Mutating a minibinder against an Asp23/Gls24 family protein

The target was an Asp23/Gls24 family envelope stress response protein from unclassified Actinomycetota, possibly a single domain of it.

Target sequence: MSDPRPDAAPAGGGGVTISDNVVAKVAFKAISGIEGIHALGGTSSRALAGLRGDKATPGISVDLHEGSVDIDITMSIVFGASVPAIAEACRKAVSQQVEATTGLPVRAVNVLVTDVVFPEDQAGSPS

Starting binder: QFTITAEANGIEIVIVSDSKEELRAKAEMLRELINIDPGSPDARESHIRIFAKYYRFFSERRGKSEEEIERKIRRFRNAKNYSANGGYFLLNQ

Modelled complex:
Amino acid sequence: MSDPRPDAAPAGGGGVTISDNVVAKVAFKAISGIEGIHALGGTSSRALAGLRGDKATPGISVDLHEGSVDIDITMSIVFGASVPAIAEACRKAVSQQVEATTGLPVRAVNVLVTDVVFPEDQAGSPS
Amino acid sequence: QFTITAEANGIEIVIVSDSKEELRAKAEMLRELINIDPGSPDARESHIRIFAKYYRFFSERRGKSEEEIERKIRRFRNAKNYSANGGYFLLNQ
């Protein structure tokens, strides 16, 4: 589980302290338009509890290092979506937006796929 | 809970389920999907075959009727939109 702690390193961004929450919100927004993602987070698994993320940014886990950021993204995908293409789109969009917004280089964006869901006819959330 | 982990194309895949049978089915379905060559002329038919197989498996376990299952498979086969760019998507209008 990513802890939203106030001890984030003071790096990048014009003299502000960058927190895990800020990075997570930027990352979450960056991937909101990527086609083929069914949902971010959404696992109740105890084995994946550390990757559940904050309620505001489900599925996003941020690890701040001195001078860089690692980001883990947990997702389910829509049946038929290309997992490699989604992962690459996520890596690109997240790296671009986090670096632009925070000034911190993104060292890794790791995509974890936890489910493949069948398409629904606009009946609401699958489950 | 049961967990299977794997990697494909630099992507970590972690399937979690409360059922061993469903875990195996999800893992096998994902393996079959990843093995589809997105540039193949057969990619659409491969997606339809995989959908029919696994949608039926999960729907039968949830008590859905044969009529409901066949209707959904037919709708998937007849979907209006298809993207071959890196994969196959069902896009609703």

All structures and binding effects here are model predictions, and experiments might show otherwise.

Round 1 put valine in place of the binder's Ile13 and alanine in place of Leu30, and the modelled interaction got weaker. Leu30, in the first helix, had rested against target Val116, while Ile13, in the second strand, had only grazed target Val113. With both shortened, no reliable pose emerged. Lost hydrophobic bulk was a plausible cause, and the starting design remained the incumbent.

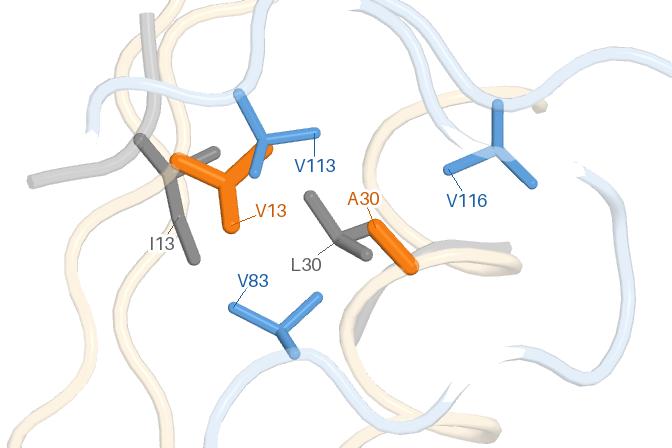
Valine in place of Ile13 and alanine in place of Leu30 near target Val83, Val113 and Val116, with old side chains gray, new ones orange and target residues blue. Throughout, dashed lines are the polar contacts of just the one model drawn; the text goes by what most predictions agree on, which may be fewer bonds.

Round 2, with arginine in place of Thr5 and histidine in place of Glu12, strengthened the modelled interaction and became the incumbent. Thr5 had made no lasting contact, but the longer arginine reached from the first strand to hydrogen-bond with the backbone of target Ala47. His12 kept the glutamate's backbone hydrogen bonds to target Val111 and Val113 and its packing against Leu112. Either mutation could have contributed.

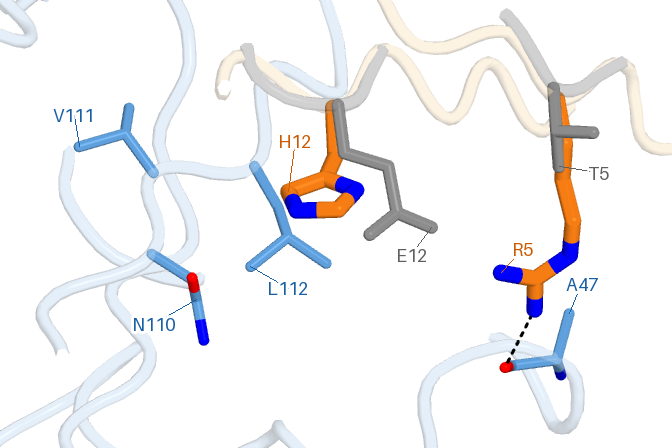
Arginine in place of Thr5 and histidine in place of Glu12, with target Ala47, Val111 and Leu112.

In round 3, alanine in place of Leu33 and tyrosine in place of Phe76 gave a weaker modelled interaction. Ala33, in the first helix, no longer reached target Phe79, whereas Tyr76, in the third, preserved the packing against target Phe79 and Pro119. Binder Arg5 and Asn85 also lost hydrogen bonds to the target. Thinner cover over the target's aromatic ring may have been the cost.

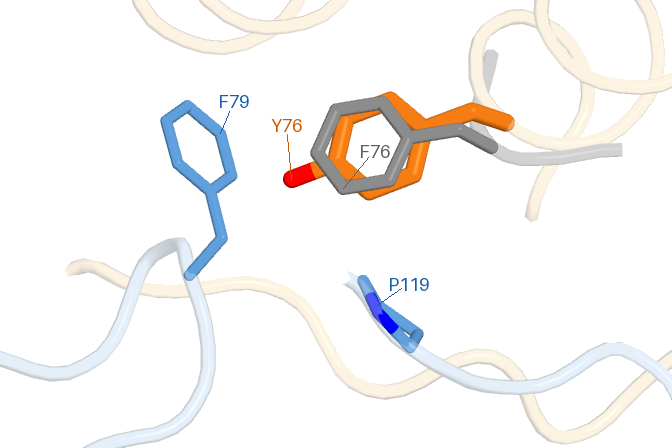
Tyrosine in place of Phe76, with target Phe79 and Pro119.

Round 4 tried phenylalanine in place of the binder's Gly87, and the modelled interaction got much weaker. This loop glycine had no stable target contact, yet replacing it left the pose uncertain. The loop may have needed glycine's backbone freedom or lacked room for a ring.

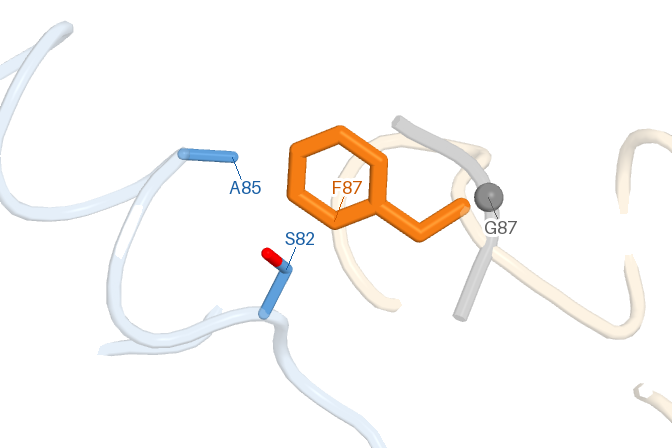
Phenylalanine in place of Gly87, with target Ser82 and Ala85.

With proline in place of the binder's Ala79 in round 5, the modelled interaction got stronger, and the mutation joined the incumbent. Neither residue held a contact with the target, so contacts did not explain the gain. Proline restricts the backbone and may have steadied this loop.

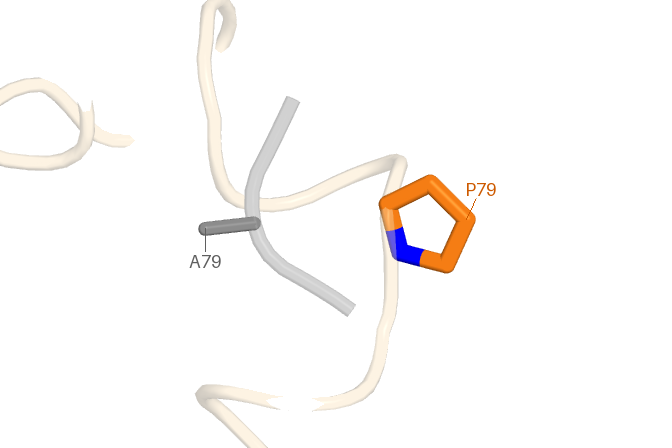
Proline in place of Ala79, with the old binder laid onto the new pose and no target residue near enough to draw.

Round 6 combined arginine in place of Val14 with tryptophan in place of the binder's Phe51, weakening the modelled interaction. Arg14 kept the strand's backbone bond to target Val113 and its contact with Leu112, but lost Leu48. In the second helix, Phe51 had nestled against target Phe79, Phe118 and Pro119, while Trp51 met Phe79 and Gly80 in a shifted pose. The larger ring may have fitted that cluster poorly, though it was not tested alone.

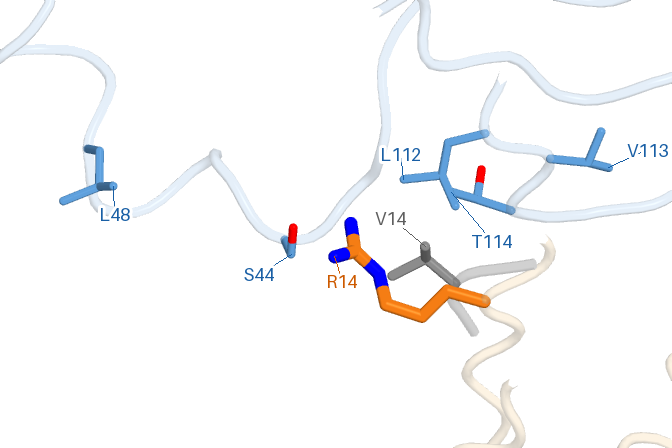
Arginine in place of Val14, with target Leu48, Leu112 and Val113.

Glutamate in place of Ile11, in round 7, made the modelled interaction far weaker. The isoleucine, on the second strand, had lain against target Val83 and Ala87. Glutamate still touched both, and added Pro84 and a salt bridge to target Arg91. However, the binder moved, and His12 lost its backbone bond to target Val111 and its packing on Leu112. The salt bridge apparently could not pay for a charge on a nonpolar patch and disturbed strand pairing.

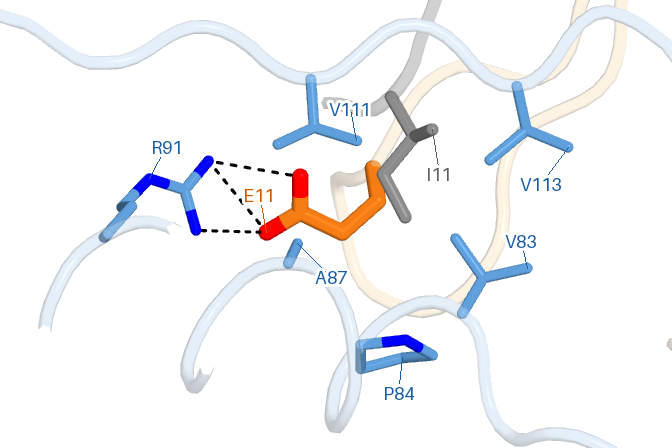
Glutamate in place of Ile11, with target Val83, Pro84, Ala87 and Arg91.

Round 8 brought leucine in place of Asn9 and isoleucine in place of Phe76, and the modelled interaction weakened. Loop position 9 only brushed target Pro84 either way. Ile76 gave up the ring's contacts with target Phe79 and Pro119, probably for lack of reach, although binder Phe89 now touched target Phe79.

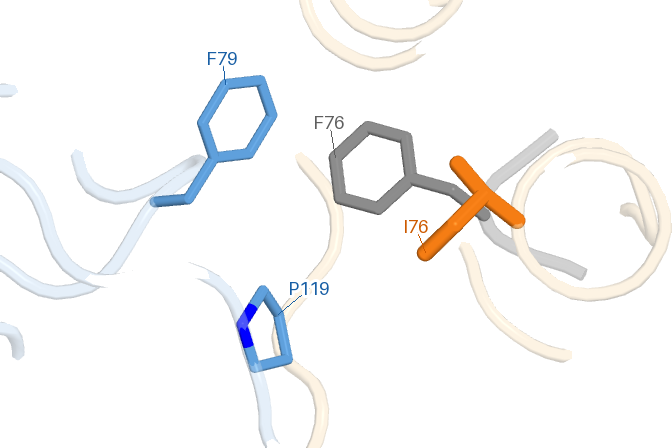
Isoleucine in place of Phe76, with target Phe79 and Pro119.

In round 9, aspartate in place of Leu30 left the modelled interaction much weaker. Leucine had covered target Val113 and Val116, and the variant had no dependable pose. A carboxylate is costly to bury against valines, and nearby target Asp115 may also have repelled it.

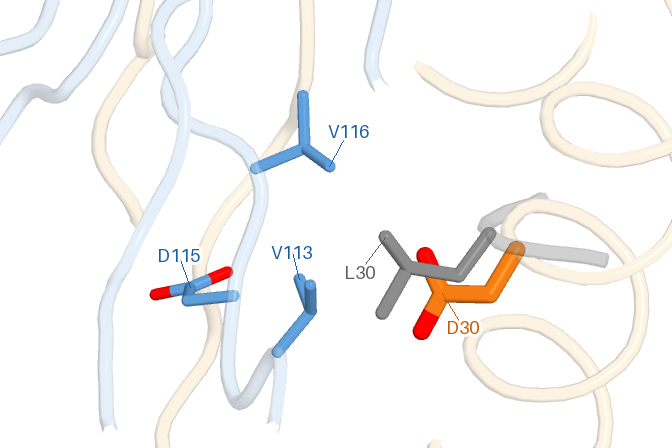
Aspartate in place of Leu30, laid onto the earlier pose, with target Val113, Asp115 and Val116.

Round 10 placed threonine in place of Ile13 and glutamate in place of Ile15, and the modelled interaction weakened sharply. Ile13 had skimmed target Val113 and Ile15 had leaned on target Thr114, but the variant could not be placed with confidence. Making the pairing strand more polar may have harmed the interface, the binder's fold or both.

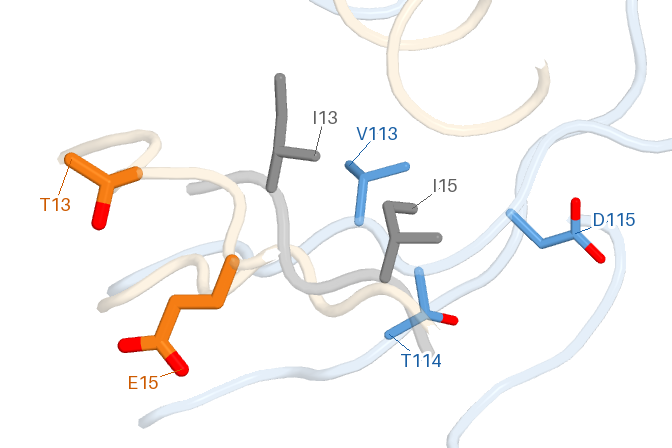
Threonine in place of Ile13 and glutamate in place of Ile15, laid onto the earlier pose, with target Val113, Thr114 and Asp115.

For round 11, lysine in place of Val14 and asparagine in place of Arg62 left the modelled interaction about the same, so the incumbent stayed. Like arginine before it, Lys14 lost target Leu48 but retained Leu112 and the backbone bond to Val113. Asn62, in the second helix, just reached target Ser127. Position 14 thus seemed able to carry a positive charge, which cast more suspicion on the tryptophan of round 6.

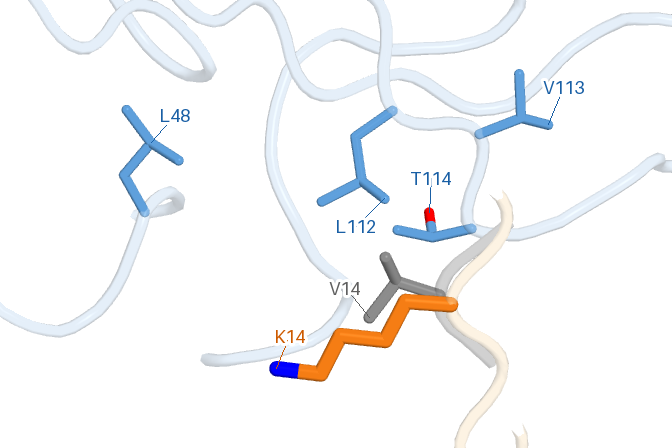
Lysine in place of Val14, with target Leu48, Leu112 and Val113.

Round 12, glutamate in place of Arg5, produced a weaker modelled interaction. The hydrogen bond to the backbone of target Ala47 vanished with nothing to replace it. Arginine can donate to a backbone carbonyl and glutamate cannot, although the reversed charge may also have mattered.

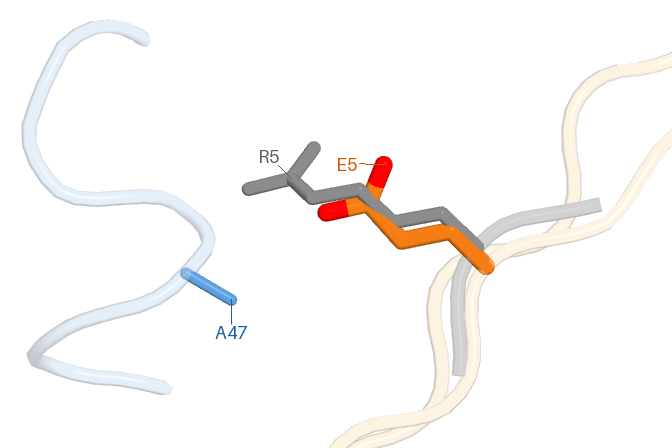
Glutamate in place of Arg5, with target Ala47.

With isoleucine in place of Leu30 and methionine in place of the binder's Lys80 in round 13, the modelled interaction got much stronger, and this became the incumbent. Ile30 kept target Val113 and exchanged Val116 for Asp115, while loop position 80 stayed off the target. Elsewhere, binder Pro38 settled against target Ala85, binder Tyr88 met target Ala81, and binder Phe89 formed a backbone hydrogen bond with target Gly80. Arg5 lost its hydrogen bond, and Ile11 left target Val83. The gain may have come from better seating of the binder's loops, but could not be assigned to either mutation.

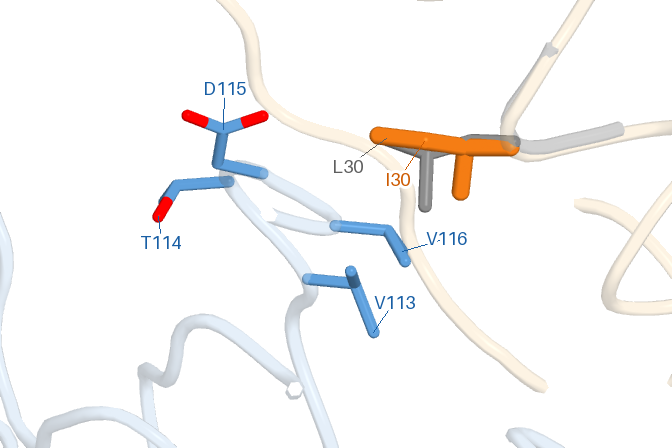
Isoleucine in place of Leu30, with target Val113, Asp115 and Val116.

Round 14 put lysine in place of Arg75, with no appreciable change in the modelled interaction, and was not kept. Arg75, in the third helix, had been free of the target, and lysine only grazed target Asp121. Binder Lys72 gained a salt bridge to that aspartate while Phe89 lost its backbone bond, perhaps an even trade.

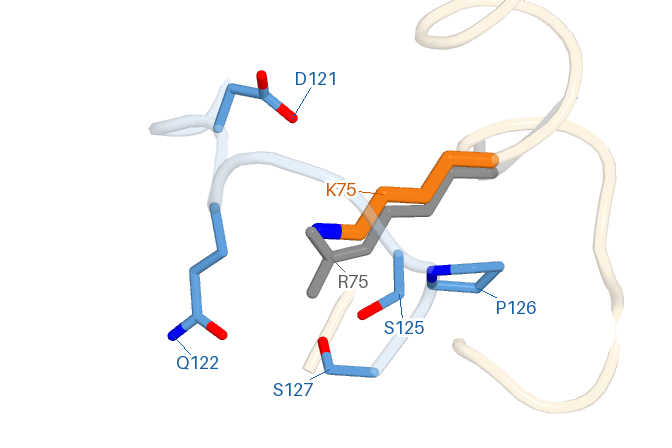
Lysine in place of Arg75, with target Asp121 and Gln122.

In round 15, tyrosine in place of Arg5 and glutamine in place of Arg75 held the modelled interaction roughly level, and the incumbent stood. By then Arg5 only brushed target Leu51 and Leu112, so it probably had little to lose. Tyr5 lay against target Leu48, Gln75 made no lasting contact, and Phe89's backbone bond again disappeared.

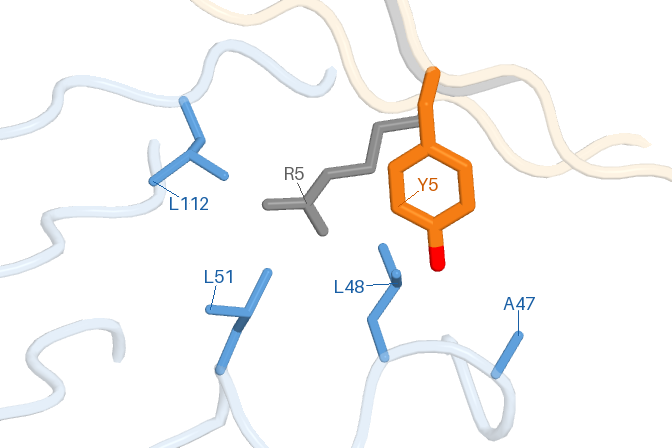
Tyrosine in place of Arg5, with target Ala47, Leu48, Leu51 and Leu112.

Round 16 introduced isoleucine in place of Phe51 and serine in place of Tyr55, and the modelled interaction got far weaker. Both rings had pressed on target Phe118, with Phe51 also touching Phe79 and Pro119. The pose moved, leaving Ile51 against target Phe79 and Gly80, and Ser55 against Phe79. Binder Met29 lost target Phe118 too. The smaller side chains probably could not hold that aromatic ring.

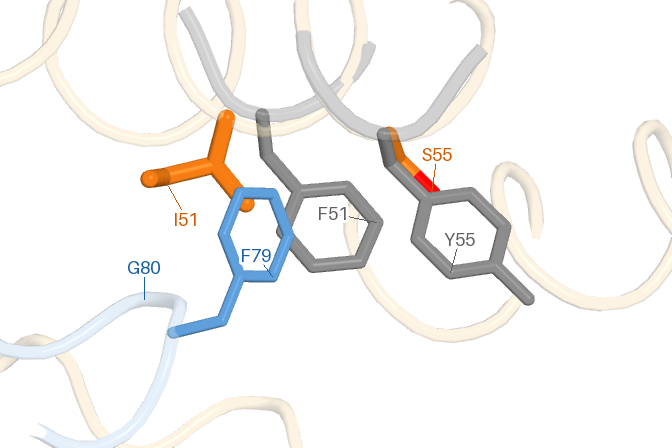
Isoleucine in place of Phe51 and serine in place of Tyr55, with the old binder laid onto the new pose beside target Phe79 and Gly80.

Lysine in place of Phe89, in round 17, left the modelled interaction essentially unchanged and was not adopted. This loop residue exchanged its packing and backbone bond at target Gly80 for a salt bridge with target Glu35. Neighbouring binder residues also lost some packing, so gains and losses may have cancelled.

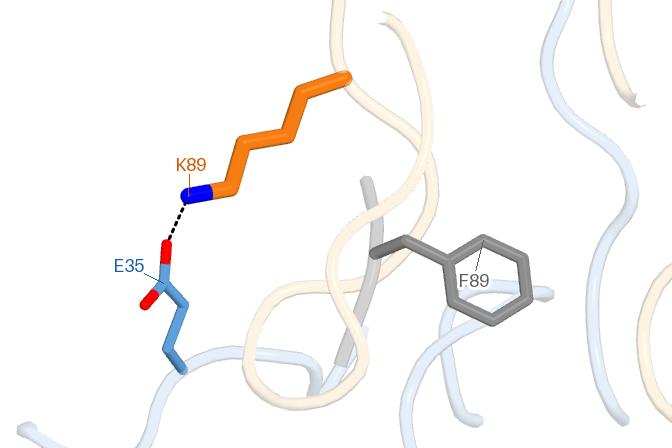
Lysine in place of Phe89, with the old binder laid onto the new pose beside target Glu35.

Round 18 tried tyrosine in place of Phe89, and the modelled interaction stayed much as it was, as did the incumbent. Tyr89 made only glancing contact with target Gly80 and lacked the backbone bond, suggesting again that this bond was dispensable.

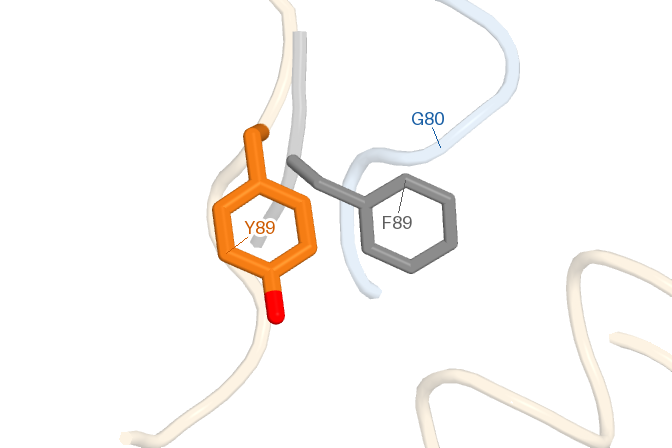
Tyrosine in place of Phe89, with target Gly80.

In round 19, leucine in place of Ile30 and phenylalanine in place of Tyr88 weakened the modelled interaction greatly. Leu30 returned to target Val113 and Val116. Tyr88 had sat against target Ala81, Ser82 and Ile86, but Phe88 held none of them. The pose shifted, and binder Pro38 and Phe89 lost contacts gained in round 13. Either the isoleucine's branching or the tyrosine's hydroxyl might have supported that arrangement.

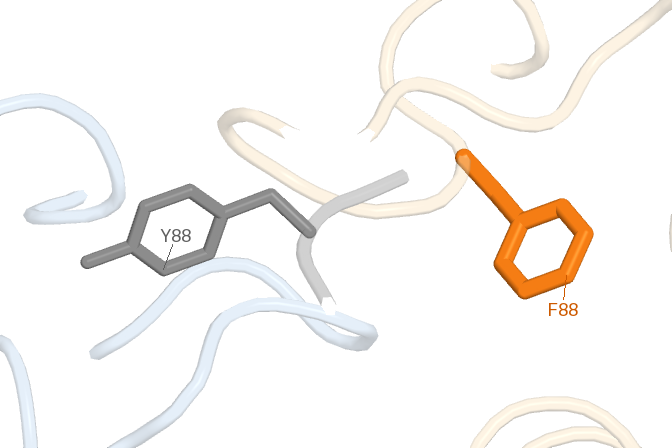
Phenylalanine in place of Tyr88, with the old binder laid onto the new pose and no target residue near enough to draw.

The best design was the one from round 13, carrying Arg5, His12, Ile30, Pro79 and Met80. Its modelled interaction was much stronger than the starting design's, and its interface was predicted with confidence.

Final binder: QFTIRAEANGIHIVIVSDSKEELRAKAEMIRELINIDPGSPDARESHIRIFAKYYRFFSERRGKSEEEIERKIRRFRNPMNYSANGGYFLLNQ

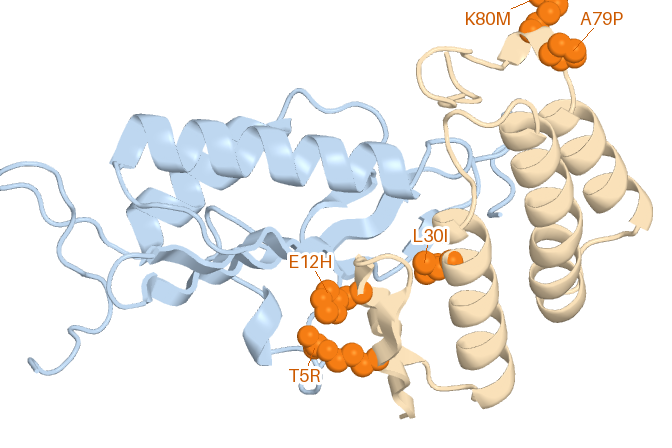
The final complex, with the target pale blue, the binder pale orange and side chains that differ from the start as orange spheres.

The predictions favored a binder strand paired with target Val111 and Val113 through the backbone at positions 12 and 14, with hydrophobic residues at 11, 13 and 15. They also favored nonpolar cover for target Phe79, Val116, Phe118 and Pro119, supplied by binder Met29 and Leu33 and the rings at 51, 55, 58 and 76. Position 30 needed a hydrophobic side chain against target Val113 and did best as isoleucine, alongside Met80. In the loops, Pro79, Gly87 and Tyr88 were preferred, though the tyrosine was never tested alone. Binder positions 14, 75 and 89 appeared more tolerant. The predictions disfavored acidic residues at 5, 11 and 30, a more polar pairing strand, bulk at 87, and variants that shrank the side chains around the target's phenylalanines.